User: A tyrosine on a target helix sits against several of this minibinder's hydrophobic side chains. The target is the chromosomal replication initiator protein DnaA ATPase domain-containing protein from a Gammaproteobacteria bacterium.

Target: MEQLLLPVSVSEHMVFDSFYPGSNLEIYQSLQDHIEKLLWIAGTRGSGKTHLLQAAFHQCIRLANKSLYIPMREFEQLSPEVLDDLDQLDLICIDDIEFILGCQAWEIKLLDLYERLQTTNTRLLITSHETPKVLNFFLPDLASRFSMSVVHQLKVLSEKKSFQPFSCTQISEGSICLSSLLIIYSKGLNVMSVH

Starting binder: SERLRQRNFLKRLLAVVKKIFELSKGDDKKALELAEILAKKAGIPLKTVQLFFVFARAVMRQQGLTIDEFFEQANEFADNM

In silico complex, binder last:
């Protein structure tokens, strides 16, 4: 199963370049150093967690790496099988994972994904409004695995200030860029079709 | 050529997903059913169609684009690959 990826021409206006870390410097550094394979970013609504996840996704594309961004608030349009065979990517971004927690079919696929990633170089970035410890999982094994991940709590300065460091310029540049994602799907479909 | 294969695949994907938007008319259950049928007919993996569908909807929502506006821009991109 070959992955045929790649190079994606991406604007030099990466969201991280305009990112002001403030009190969230540790999260920023963790995203940049690529040491941790699994990162969980917890944050309340308006804290900027989706913005950070999309920034990491766009940076991965800029480096011509294979990545996928999955907005789980859209789970009703997705089957759990979308999580199959992702262990050949360089980066998997799962946004708002709480939307699929508590659902057995989704959690079985998440556990399978987690186990496959242990033998690859694939990075998994997850956002949620809570830490794994606080969330209600259907599978205790999955809860145990995610609780062992590195968990960052995104620190909220204030709702307006939280948007301000990530927001006006970064939201417009951190929005899903149509041309970048079309390049990925034109070439990332090689990744998805190699099976 | 590899570029031509990538362009042709993207154009097929765009056509499939546009049809899902047009036929489902905002009915999420119908969109899911159409994805299964149309992906199979086009020889495109179902997960690719589903993931692109949610991507397209997110972009349209964030940028205030109609279906026609989004797919016009996406097809223009594909034509210039």
């Amino acid at each position: 199963m070959e992955q045929l990826l790649l190079p994606v021409s991406v604007s030099e206006h990466m969201v991280f370049d305009s990112f002001y870390p403030g009190s969230n410097l540790e999260i920023y550094q963790s995203l940049q150093d690529h040491i941790e394979k699994l990162l969980w970013i917890a944050g309340t609504r308006g804290s900027g967690k989706t913005h950070l996840l999309q920034a990491a996704f766009h940076q991965c594309i800029r480096l011509a790496n294979k990545s996928l961004y999955i907005p789980m608030r859209e789970f009703e349009q997705l089957s759990p099988e979308v999580l199959d065979d992702l262990d050949q990517l360089d980066l998997i971004c799962i946004d708002d994972i709480e939307f699929i927690l508590g659902c057995q079919a989704w959690e079985i696929k998440l556990l399978d994904l987690y186990e496959r990633l242990q033998t690859t170089n694939t990075r998994l970035l997850i956002t949620s409004h809570e830490t794994p410890k606080v969330l209600n999982f259907f599978l205790p094994d999955l809860a145990s695995r995610f609780s062992m991940s590195v968990v960052h709590q995104l620190k909220v300065l204030s709702e307006k200030k939280s948007f301000q460091p990530f927001s006006c310029t970064q939201i417009s540049e951190g929005s899903i860029c149509l041309s970048s994602l079309l390049i990925i799907y034109s070439k990332g479909l090689n990744v998805m079709s190699v099976h | 050529s590899e570029r031509l294969r990538q362009r042709n695949f993207l154009k097929r994907l765009l056509a499939v997903v546009k049809k899902i938007f047009e036929l489902s008319k905002g009915d999420d259950k119908k969109a899911l059913e159409l994805a299964e049928i149309l992906a199979k007919k086009a020889g495109i993996p179902l997960k690719t169609v589903q993931l692109f569908f949610v991507f397209a909807r997110a972009v349209m929502r964030q940028q205030g684009l109609t279906i026609d506006e989004f797919f016009e821009q996406a097809n223009e991109f594909a034509d210039n690959m």

How should I read the variants?

Reply: That tyrosine is target Y185. Each variant makes one binder substitution and is compared with the running best. All structures and binding effects come from computation, not measurement.

User: What does F9A do in helix 1?

Reply: Predicted affinity is essentially unchanged. The phenylalanine only grazes target Y185 and L189, while alanine meets target M192 in a shifted pose. Contacts gained and lost elsewhere may cancel out.

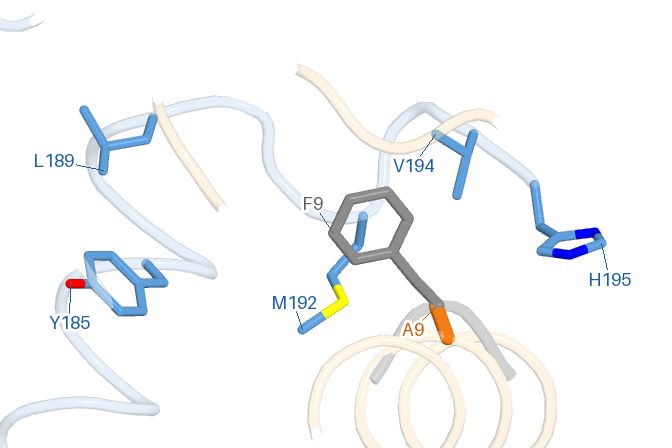
F9A, with the old side chain gray, the new one orange, and target residues including Y185, L189 and M192 blue. Throughout, dashed lines are the polar contacts of just the one model drawn; the text goes by what most predictions agree on, which may be fewer bonds.

User: And K47F, in helix 3?

Reply: It is predicted to weaken binding. Lysine lies against target V82 and M192 and hydrogen-bonds to the D84 backbone. A phenyl ring cannot make that bond, though this variant has no reliable pose to confirm the cause.

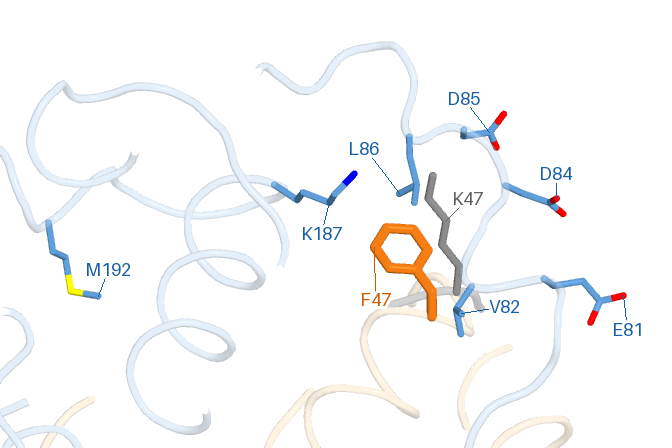
K47F beside target V82, D84 and M192.

User: What about R61K, further along that helix?

Reply: Predicted affinity falls. Arginine forms a salt bridge with target E74. Lysine keeps the charge, so arginine's reach or broad head may matter, but the variant's placement is uncertain.

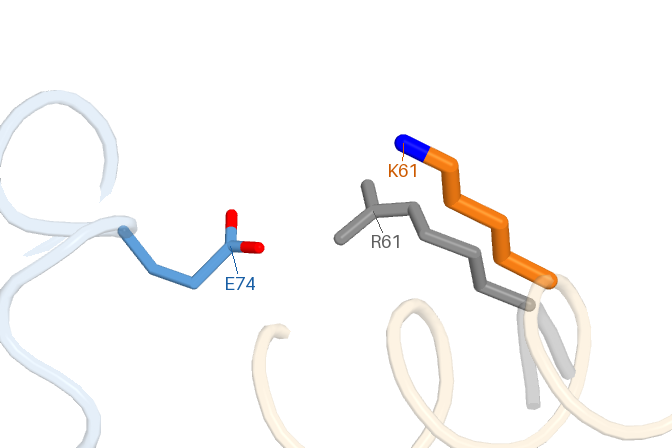
R61K with target E74.

User: How does Q50L fare, also in helix 3?

Reply: Predicted affinity falls sharply. Glutamine rests on target L78 and hydrogen-bonds to both the backbone and side chain of S79. No dependable pose emerges with leucine, whose side chain cannot supply those bonds.

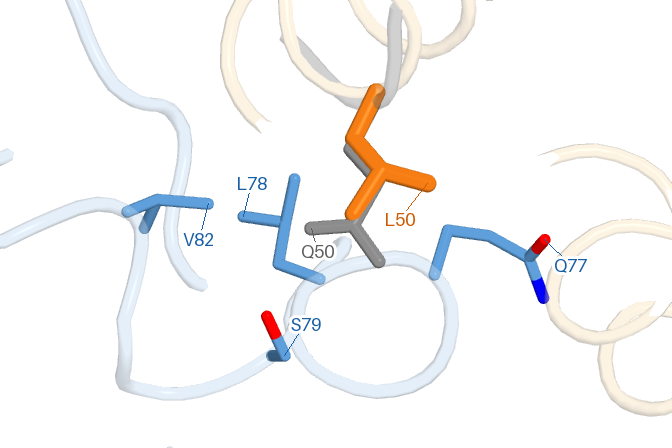
Q50L laid onto the earlier design's pose, near target L78 and S79.

User: What happens with D28P in helix 2?

Reply: It is predicted to strengthen binding greatly, and becomes the running best. Aspartate contacts target Q77, including through a backbone hydrogen bond, but holds its negative charge near target E76. Proline nestles against both, plausibly relieving repulsion. Helix 3 also gains contact with target P71 and loses some with I176 and L178.

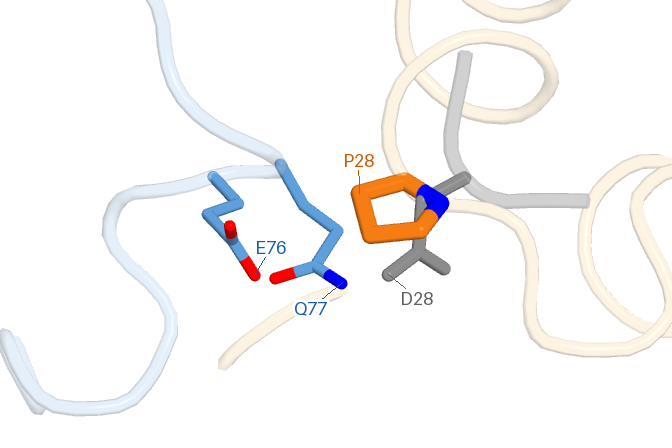
D28P beside target E76 and Q77.

User: With P28 in place, what does K47V do?

Reply: Predicted affinity falls steeply. Here lysine hydrogen-bonds to the backbones of target D84 and M192. The valine variant cannot be placed reliably, but a short, nonpolar side chain would forfeit those bonds.

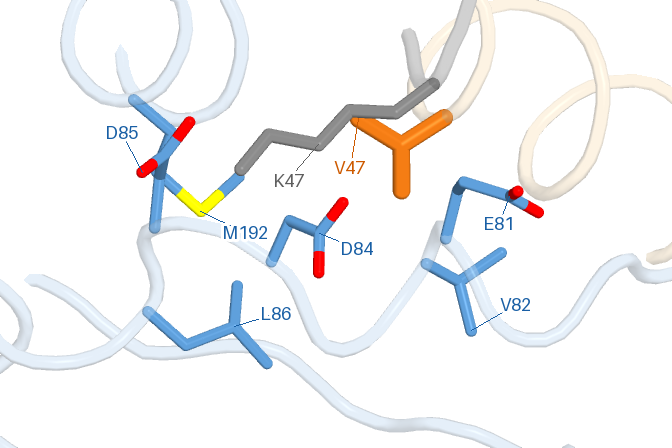
K47V near target V82, D84 and M192.

User: And E76N, in the binder's helix 4?

Reply: Predicted binding holds level, so it is not kept. The glutamate has no consistent target partner and asparagine merely brushes target E2, suggesting a peripheral position.

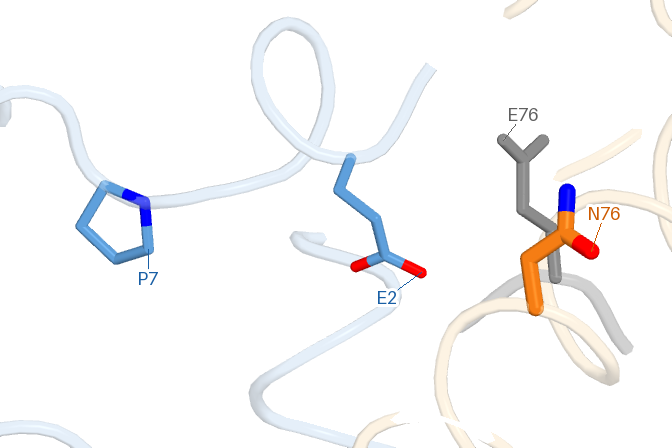
Binder E76N with target E2 and P7.

User: What about F9H?

Reply: This is predicted to weaken binding. In the running best, phenylalanine leans on target L189, whereas histidine only skims Y185 and S186. Since alanine is tolerated in the starting design, histidine's polarity may matter more than the loss of phenylalanine.

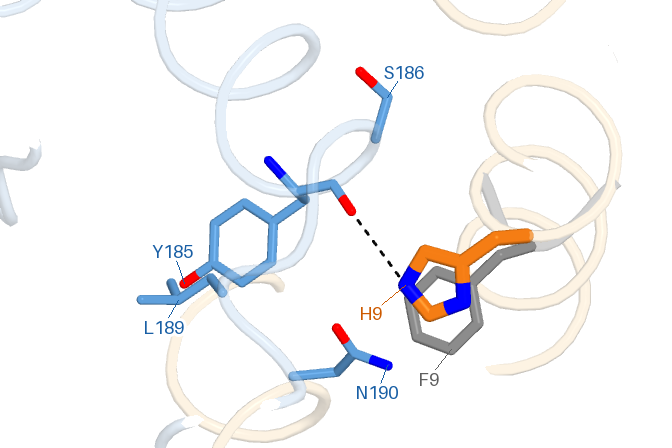
F9H among target Y185, S186 and L189.

User: What does F55N do in helix 3?

Reply: Predicted affinity rises, and N55 joins P28 in the running best. Phenylalanine sits against target F57, Y69 and L181. Asparagine keeps the L181 contact and hydrogen-bonds to the Y69 backbone, which apparently outweighs the lost bulk.

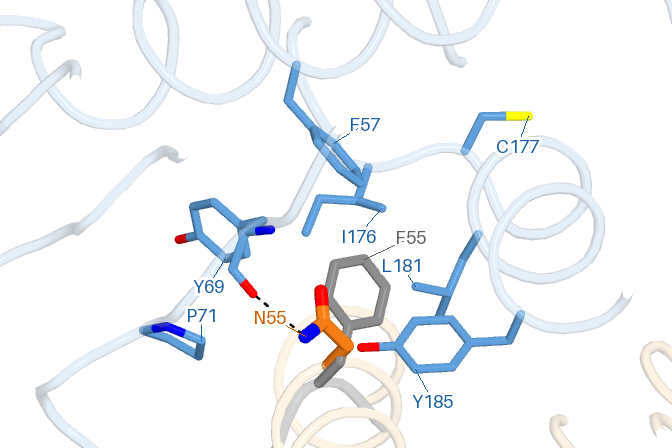
F55N with target F57, Y69 and L181.

User: How about Q62L, in the same helix?

Reply: Predicted affinity stays about the same, and the running best stands. A hydrogen bond to target Q54 gives way to faint contact with H51 and Q54, so that bond seems to contribute little.

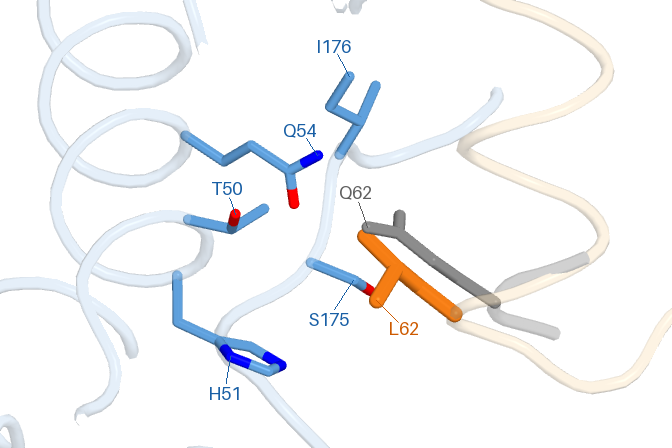
Q62L near target H51 and Q54.

User: And K47D?

Reply: It is predicted to weaken binding severely. Lysine's contacts with target V82, M192 and the D84 backbone give way to an uncertain pose. Aspartate might repel target D84, but phenylalanine and valine also fare poorly, pointing to a need for lysine's long, hydrogen-donating side chain.

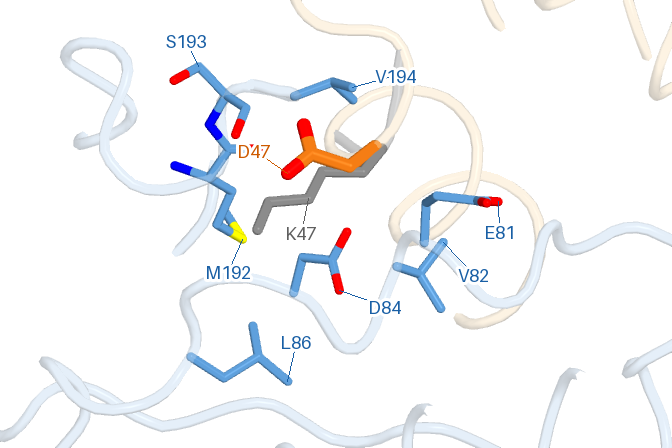
K47D laid onto the earlier design's pose, beside target V82, D84 and M192.

User: What does Q50R do?

Reply: Predicted affinity falls a long way. Arginine retains contact with target V82 but loses L78 and the S79 hydrogen bonds. Together with the leucine variant, this suggests the site needs a polar group of glutamine's size and shape.

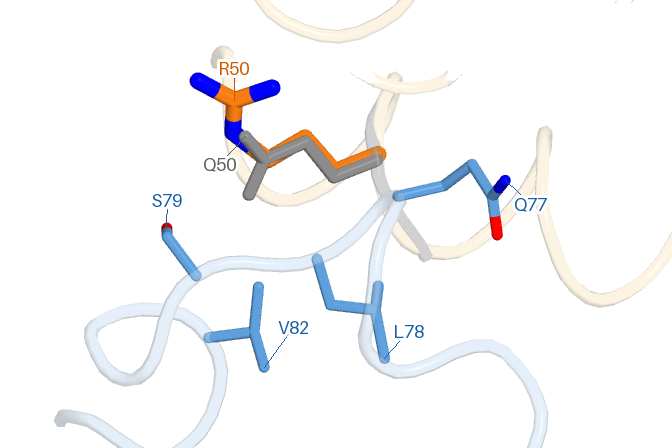
Q50R with target L78, S79 and V82.

User: How does Q62N compare?

Reply: There is no real change in predicted binding, so glutamine stays. The shorter amide loses the bond to target Q54 and hardly reaches it, while binder V59 picks up target L178. The position again looks permissive.

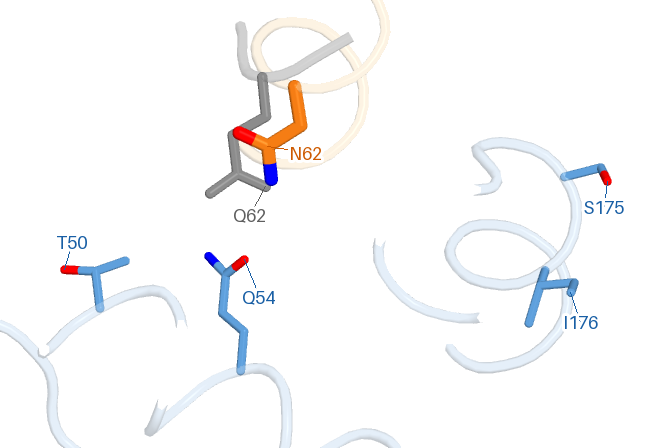
Q62N near target Q54, S175 and I176.

User: What about F52H in helix 3?

Reply: Predicted affinity falls. Phenylalanine fits against target L181, L182 and Y185, while histidine keeps only Y185. The pose shifts and helix 1 loses contacts too, probably because the smaller, polar ring suits this hydrophobic patch less well.

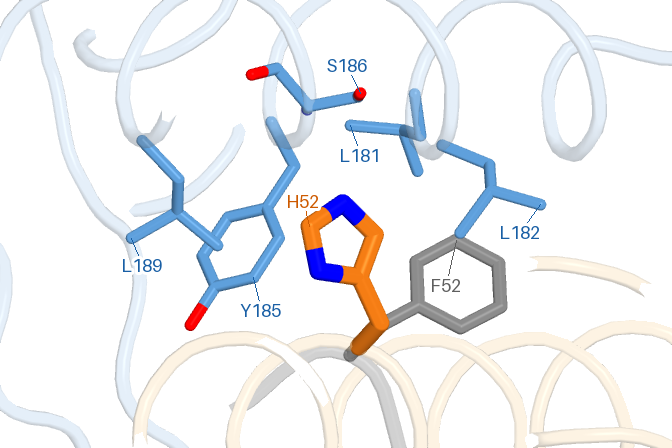
F52H beside target L181, L182 and Y185.

User: And A58V, on that helix too?

Reply: It is predicted to strengthen binding and is carried forward. Alanine makes no lasting target contact, whereas valine reaches target P71 and I176, likely filling a nonpolar gap.

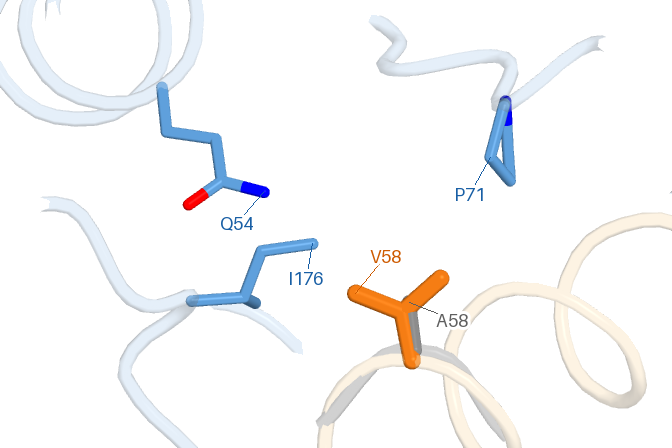
A58V with target P71 and I176.

User: What does L10D do in helix 1?

Reply: Predicted affinity is about level, and leucine is retained. Leucine lies on target L182 and S186, while aspartate scarcely meets S186. The contacts do not explain why that loss is tolerated.

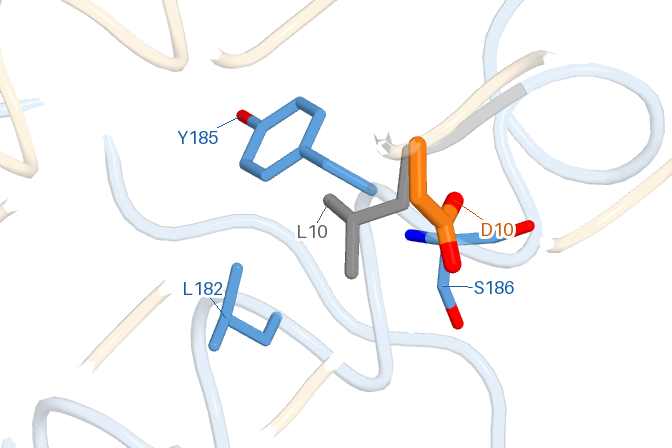
L10D near target L182 and S186.

User: Which design ranks best overall?

Reply: The one combining D28P, F55N and A58V. Its interface is confidently modelled, and its predicted binding is far stronger than the starting design's.

Final binder: SERLRQRNFLKRLLAVVKKIFELSKGDPKKALELAEILAKKAGIPLKTVQLFFVNARVVMRQQGLTIDEFFEQANEFADNM

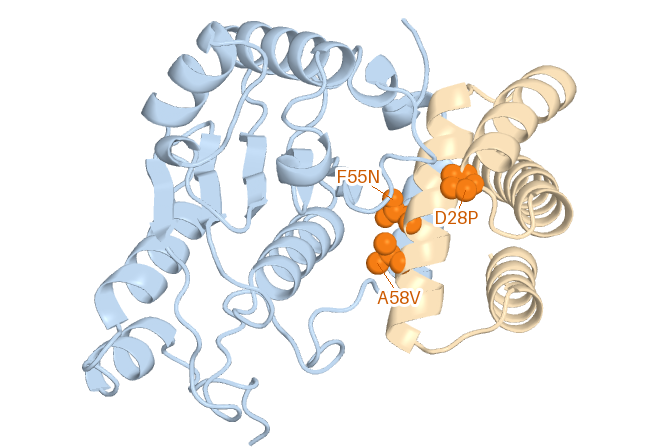
The final complex, with the target pale blue, the binder pale orange and side chains that differ from the start as orange spheres.

User: What does this target want from a binder?

Reply: The predictions favor an interface built on helix 3, with specific polar partners: binder K47 for the target's D84 backbone, Q50 for S79, N55 for the Y69 backbone, and arginine at 61 for E74. Among these they favor hydrophobic side chains, with F52 against target L181, L182 and Y185, and V58 against target P71 and I176. In helix 2, they prefer proline at 28 to an acid beside target E76. Binder L51, V54 and F77 also make nonpolar contacts, though no variant tests them.

Binder positions 10, 62 and 76 tolerate the substitutions tried. The predictions argue against histidine at 9 or 52, lysine at 61, and especially replacing K47 or Q50.